# Binding the helical face of an Mth938-like protein

The target is an Mth938-like domain-containing protein from Streptomyces subrutilus: MEVEGIAPGKDFVLYPGGGHAWDRAVHGTRHSPGIQPGDVRELLGRGIGVVVLGLGMQRRLHVAPTALELLREAGVRVHADETRAAVGIYPAVAAGPRPVGALFHSTC

The starting design is a 75-residue minibinder: MSKLARLLLKALKSSNYSSKMKMALIAAYMNRKRVVAEDKKKAKKGDEKEVERRLNQSFVNMYLAVSEEVAEANQ

Predicted starting complex, target first:
Amino acid sequence: MEVEGIAPGKDFVLYPGGGHAWDRAVHGTRHSPGIQPGDVRELLGRGIGVVVLGLGMQRRLHVAPTALELLREAGVRVHADETRAAVGIYPAVAAGPRPVGALFHSTC
Amino acid sequence: MSKLARLLLKALKSSNYSSKMKMALIAAYMNRKRVVAEDKKKAKKGDEKEVERRLNQSFVNMYLAVSEEVAEANQ
């Protein structure tokens, strides 16, 4: 089921051609140490070369070092910032030549 | 004229960028300005310059990455 937009208070996984709600409980994803290898492994399975990470409106969500290493090993370029900034970055990189995925955390 | 505005204008004058990419870069630039302006409402916390620096750096990093990817795609 695709989500047609980003609603306040909802978390999302986006990838070429689609997306769905991001349930952070699946991999036990807390603000610290942050986004887990499992969260990004789903995007890697969809063949992305660039990822945008929205770390919350107050930038309290971190990215676990193990998740960053997995992305680095896969050659995926990472753009991470607070979600207000990340939502502006996403369309710009998505208009480029590489397939882009995203994880957006829309609250704190 | 700011550094970020000069970077944006360079892309807008280039035939290497599609109209869609140019519009998306304009939108990203304007979004960054909006977020910086919203953060200035928190001036009492004393972090506004550091937040602005980070947001500017995020835009620059994105811009350079996109520029590199466009150049590689045109090889």

Binder helices 2 and 3 lie against a largely nonpolar target helix running from Arg84 to Ala95. Charged target residues border it, including Arg59, Arg77, Asp81, Glu82 and Arg98. Every structure and change in binding described here is predicted, and none is measured. Each round modifies the working design, the best so far, and is judged against it. Replaced residues are always the binder's.

## Helix 3 and the acidic patch

Round 1 puts glutamate in place of Asn56 and glutamine in place of Leu64. From what the model says, the pair likely diminishes binding greatly. Neither original residue steadily touches the target, so contacts do not explain why the variant has no reliable pose.

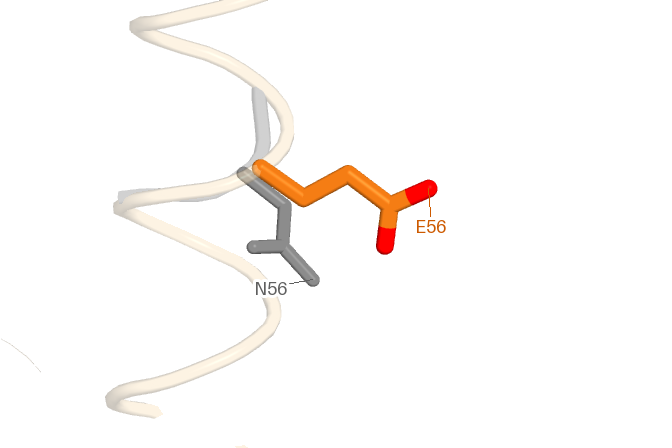
Glutamate in place of Asn56, with no target residue nearby; close-ups show old side chains gray, new ones orange and target residues blue. Here and below, any dashes link polar atoms that lie close in one sampled model; a bond that most other predictions lack is treated as absent in the text.

In round 2, the predicted effect of leucine in place of Arg54 is severely detrimental. Arg54 forms salt bridges with target Asp81 and Glu82, despite lying against the like-charged Arg59. Leucine cannot make such bridges, which may contribute, and its complex is uncertain.

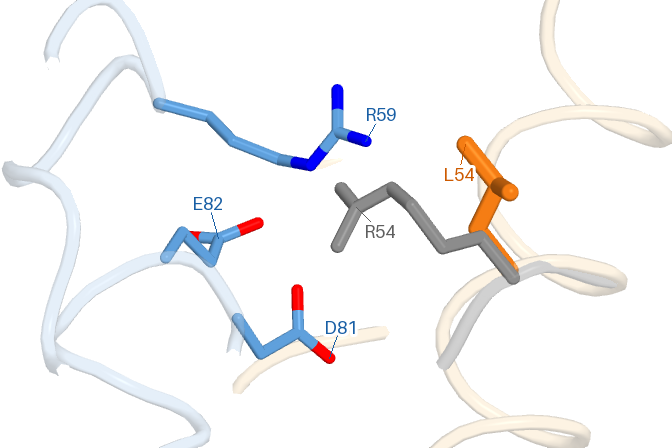
Leucine in place of Arg54, near target Arg59, Asp81 and Glu82.

## Helix 2 and positions outside the contact surface

For round 3, my guess is that leucine in place of Ala24, with phenylalanine in place of Arg32, weakens binding sharply. Ala24 rests on target Ala92, while Arg32 has no stable partner. No dependable pose emerges. Leucine may crowd the target helix, though the pairing leaves this unproven.

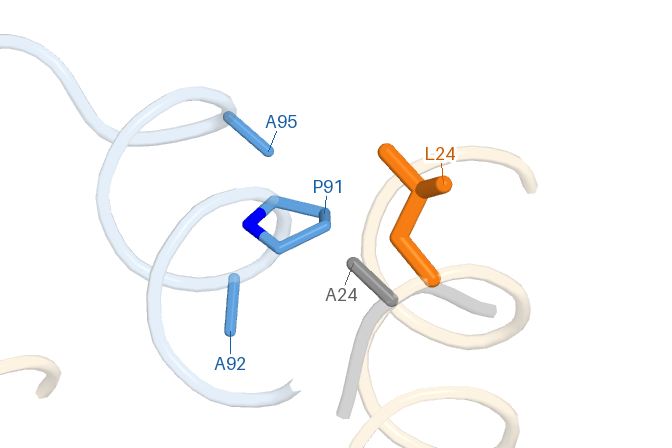
Leucine in place of Ala24, near target Pro91, Ala92 and Ala95.

In round 4, there is reason to expect that glutamine in place of Leu64, with valine in place of Ser67, makes binding stronger. Neither helix 3 position holds a target contact before or after, but the binder shifts. Its Ala24 now meets target Pro91, its Phe59 meets Ala85, and its Asn61 hydrogen-bonds to Asp81. Binder Asn31 lets go of target Arg84 and Gly88, and Glu38 loses its salt bridge to Arg84.

The benefit seems indirect and cannot be assigned to either replacement. Both are carried forward.

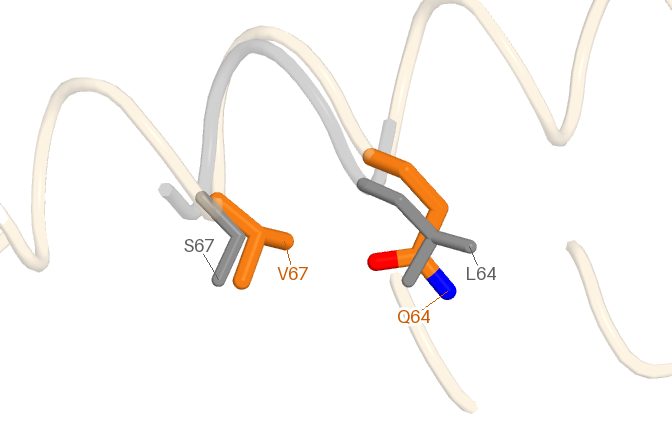
Glutamine in place of Leu64 and valine in place of Ser67, with no target residue nearby.

## The nonpolar center and its charged borders

Round 5 brings phenylalanine in place of Leu25 and serine in place of Glu68. Due to this pair, the predicted interaction is badly undermined. Leu25 only grazes target Ile89, while Glu68 forms a salt bridge with target Arg77. Added bulk or lost charge could explain why the variant cannot be placed reliably.

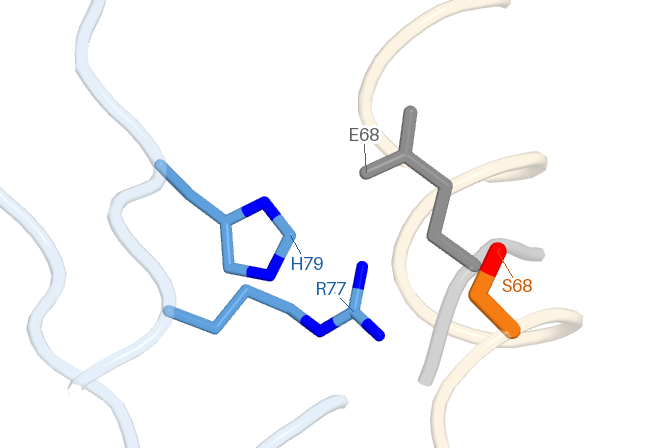
Serine in place of Glu68, near target Arg77 and His79.

The round 6 binder, bearing methionine in place of Phe59 and isoleucine in place of Val66, is modelled to engage the target far less tightly than the working design. Phe59 covers target Ala85, and Val66 fits against Ile89 and Ala92. Both replacements are nonpolar, yet the pose becomes uncertain, suggesting that shape matters at one or both positions.

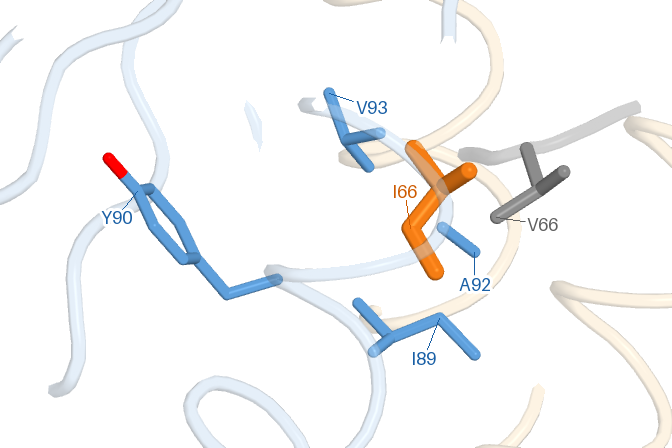
Isoleucine in place of Val66, near target Ile89, Ala92 and Val93.

From what the model says in round 7, tyrosine in place of Phe59 likely diminishes binding greatly. The ring still meets target Ala85, and binder Arg54 even leaves the like-charged target Arg59. These contacts do not explain the loss, though the added hydroxyl may be costly to bury.

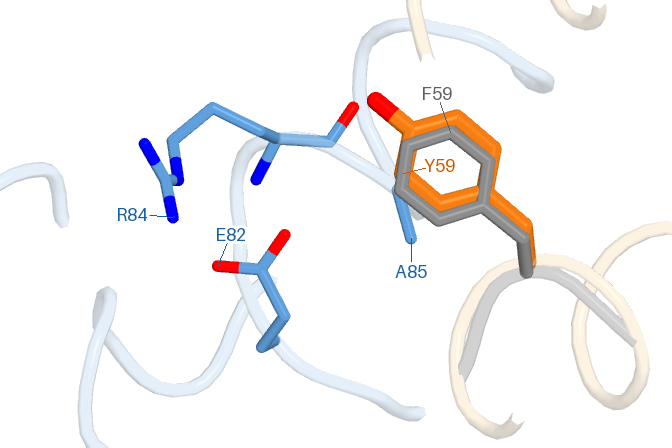
Tyrosine in place of Phe59, near target Glu82, Arg84 and Ala85.

In round 8, the computed effect of phenylalanine in place of Met62 is severely detrimental. Methionine nestles among target His79, Asp81, Ala85, Ala86 and Ile89, between strand and helix. A rigid ring probably cannot follow that contour as a flexible chain does, and no credible pose results.

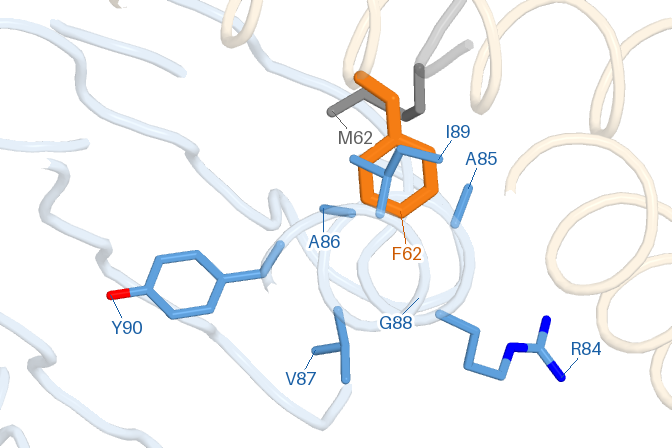
Phenylalanine in place of Met62, near target Ala85, Ala86 and Ile89.

For round 9, my guess is that glutamate in place of Arg54 weakens binding sharply. By now Arg54's only steady neighbor is target Arg59, so reversing the charge looks attractive, but it leaves the complex uncertain. Since leucine also fares poorly, arginine may help by complementing the acidic Asp81 and Glu82 patch even without lasting salt bridges.

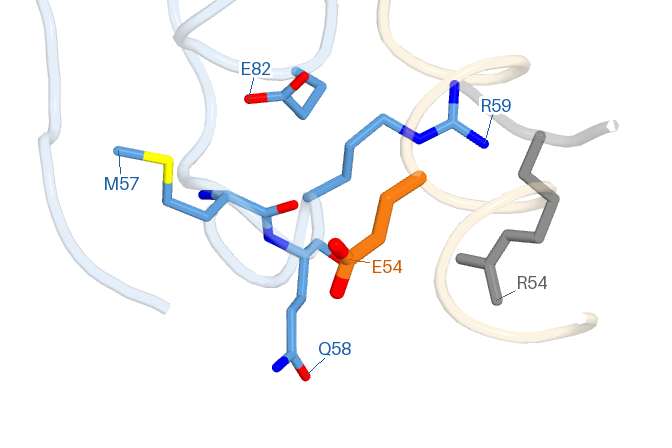
Glutamate in place of Arg54, near target Arg59 and Glu82.

## Around the target helix

In round 10, there is reason to expect that phenylalanine in place of Arg32, now alone, makes binding stronger. Neither side chain steadily contacts the target. Binder Arg54 ceases to sit near target Arg59, perhaps easing repulsion, but round 7 shows this is not sufficient. Phe32 is carried forward. The result points to Leu24 as the problem in round 3, although the background differs.

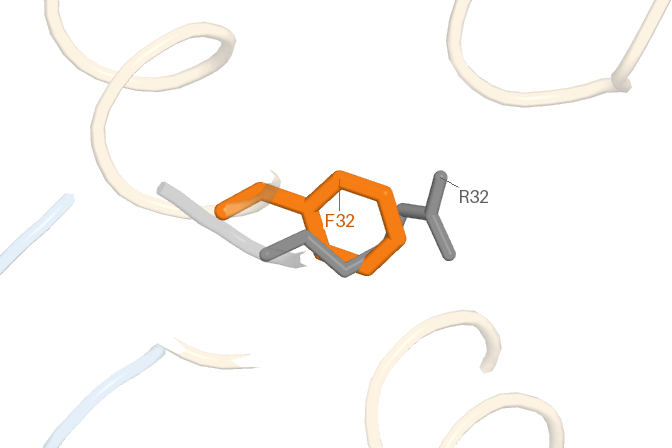
Phenylalanine in place of Arg32, with no target residue nearby.

Round 11 returns to tyrosine in place of Phe59. Due to this replacement, the modelled interaction is again badly undermined. Phenylalanine now touches target Arg84 and Ala85, whereas tyrosine keeps only Ala85. The hydroxyl appears unwelcome in both backgrounds.

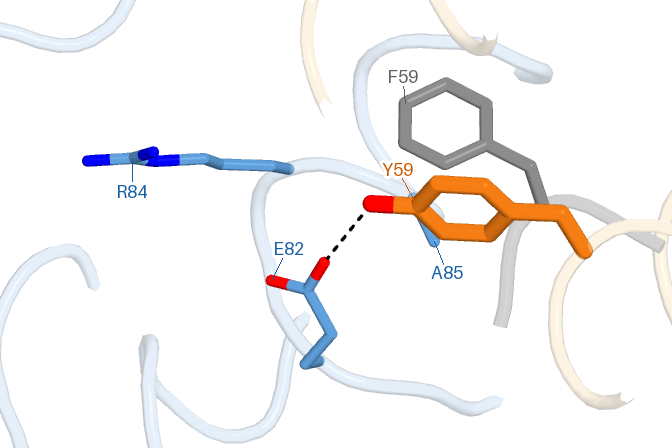
Tyrosine in place of Phe59, beside target Glu82, Arg84 and Ala85.

The round 12 binder, bearing phenylalanine in place of Tyr63, is predicted to engage the target about as tightly as the working design. Either ring leans on target Ile89, so this hydroxyl seems dispensable. Tyr63 stays.

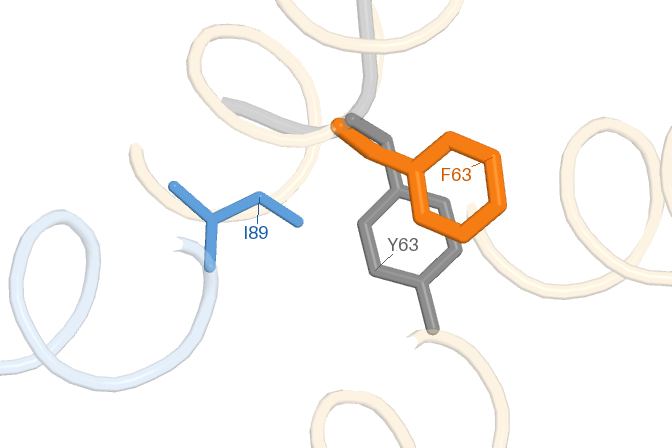
Phenylalanine in place of Tyr63, near target Ile89.

From what the model says in round 13, tyrosine in place of Met21, with asparagine in place of Asp39, likely diminishes binding greatly. Met21 lies on target Ala95 and Gly96, and Asp39 forms a salt bridge with Arg84. A bulky ring or the missing charge could account for the uncertain pose.

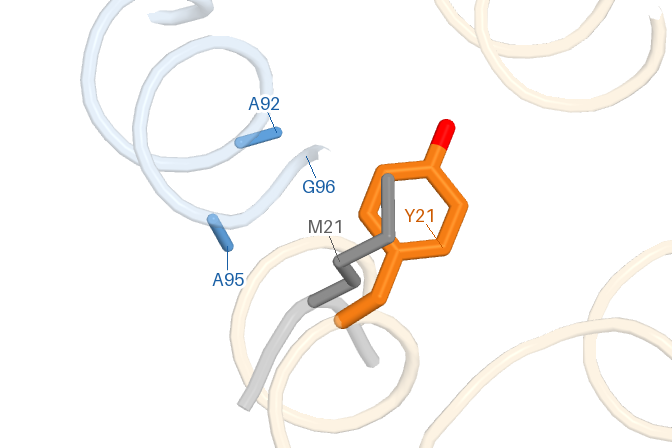
Tyrosine in place of Met21, near target Ala92, Ala95 and Gly96.

In round 14, the expected effect of glutamate in place of Leu55 is severely detrimental. Leucine just brushes target Glu82 and Arg84, and the variant has no trustworthy placement. The new charge may repel Glu82 or disturb the binder's own packing.

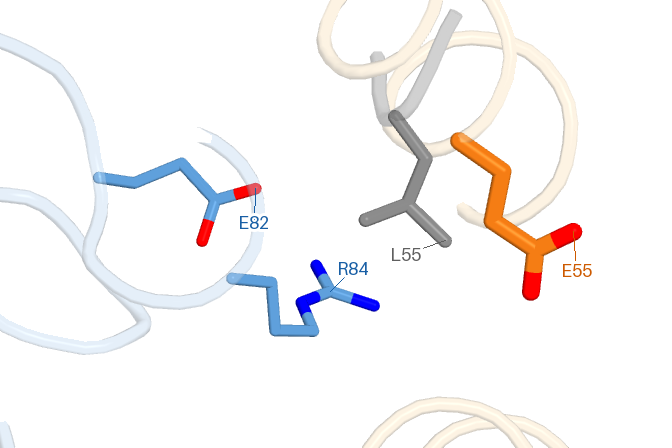
Glutamate in place of Leu55, near target Glu82 and Arg84.

## The basic patch and helix 1

For round 15, my guess is that glutamate in place of Tyr63, with aspartate in place of Glu69, weakens binding sharply. Tyr63 covers target Ile89. Glu69 touches target Val50, hydrogen-bonds to His79, and forms salt bridges with Arg77 and Arg98. The variant's pose is unresolved. A charge may suit Ile89 poorly, and aspartate may be too short, but the two effects cannot be separated.

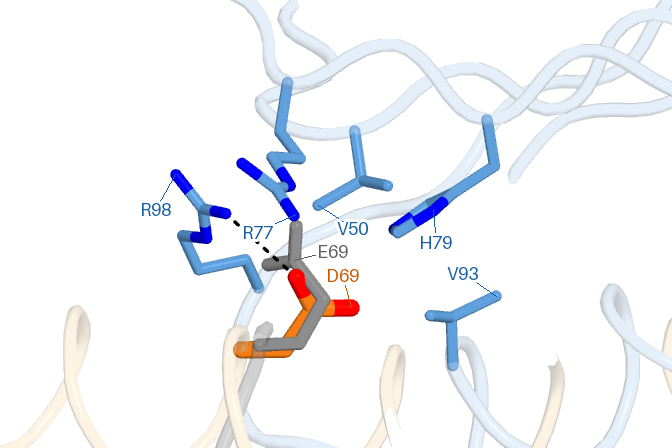
Aspartate in place of Glu69, near target Arg77, His79 and Arg98.

In round 16, there is reason to expect that glutamate in place of Ala5 makes binding neither appreciably stronger nor weaker. This helix 1 position has no lasting target contact with either side chain. Ala5 stays.

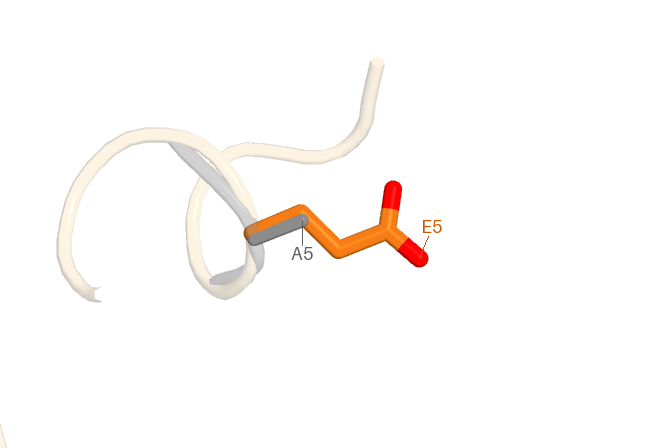
Glutamate in place of Ala5, with no target residue nearby.

## The interface as a whole

The best design, from round 10, carries Phe32, Gln64 and Val67: MSKLARLLLKALKSSNYSSKMKMALIAAYMNFKRVVAEDKKKAKKGDEKEVERRLNQSFVNMYQAVVEEVAEANQ

Its modelled interface is confident, and it is predicted to bind far better than the starting design, although none of its new side chains steadily touches the target.

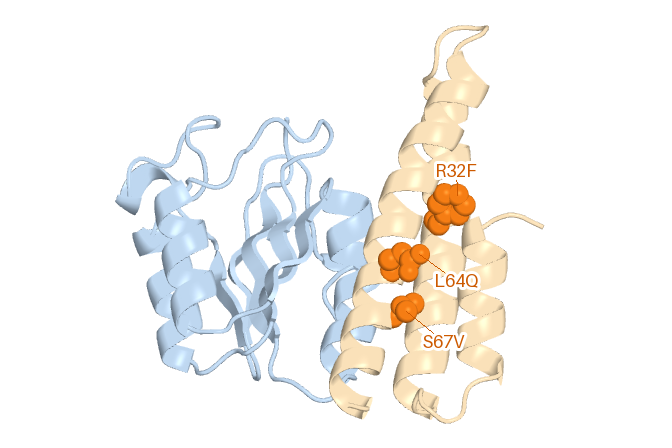
The final complex, with the target pale blue, the binder pale orange and the changed side chains as orange spheres.

The predictions favor a closely fitted nonpolar surface against the target helix. On the binder, that means flexible Met62 between strand and helix, hydroxyl-free Phe59 over Arg84 and Ala85, and either tyrosine or phenylalanine at 63 against Ile89. Met21, Ala24, Leu25 and Val66 complete the surface, though evidence against enlarging them comes only from paired replacements.

Around this center, the favored design matches the target's polar groups. Binder Glu68, Glu69 and Glu72 pair with target Arg77, and Glu69 also reaches Arg98. Binder Asp39 pairs with Arg84, while Ser58 and Asn61 hydrogen-bond to Asp81. The predictions argue for keeping these partners and binder Arg54, and for avoiding tyrosine at 59, phenylalanine at 62 and glutamate at 55.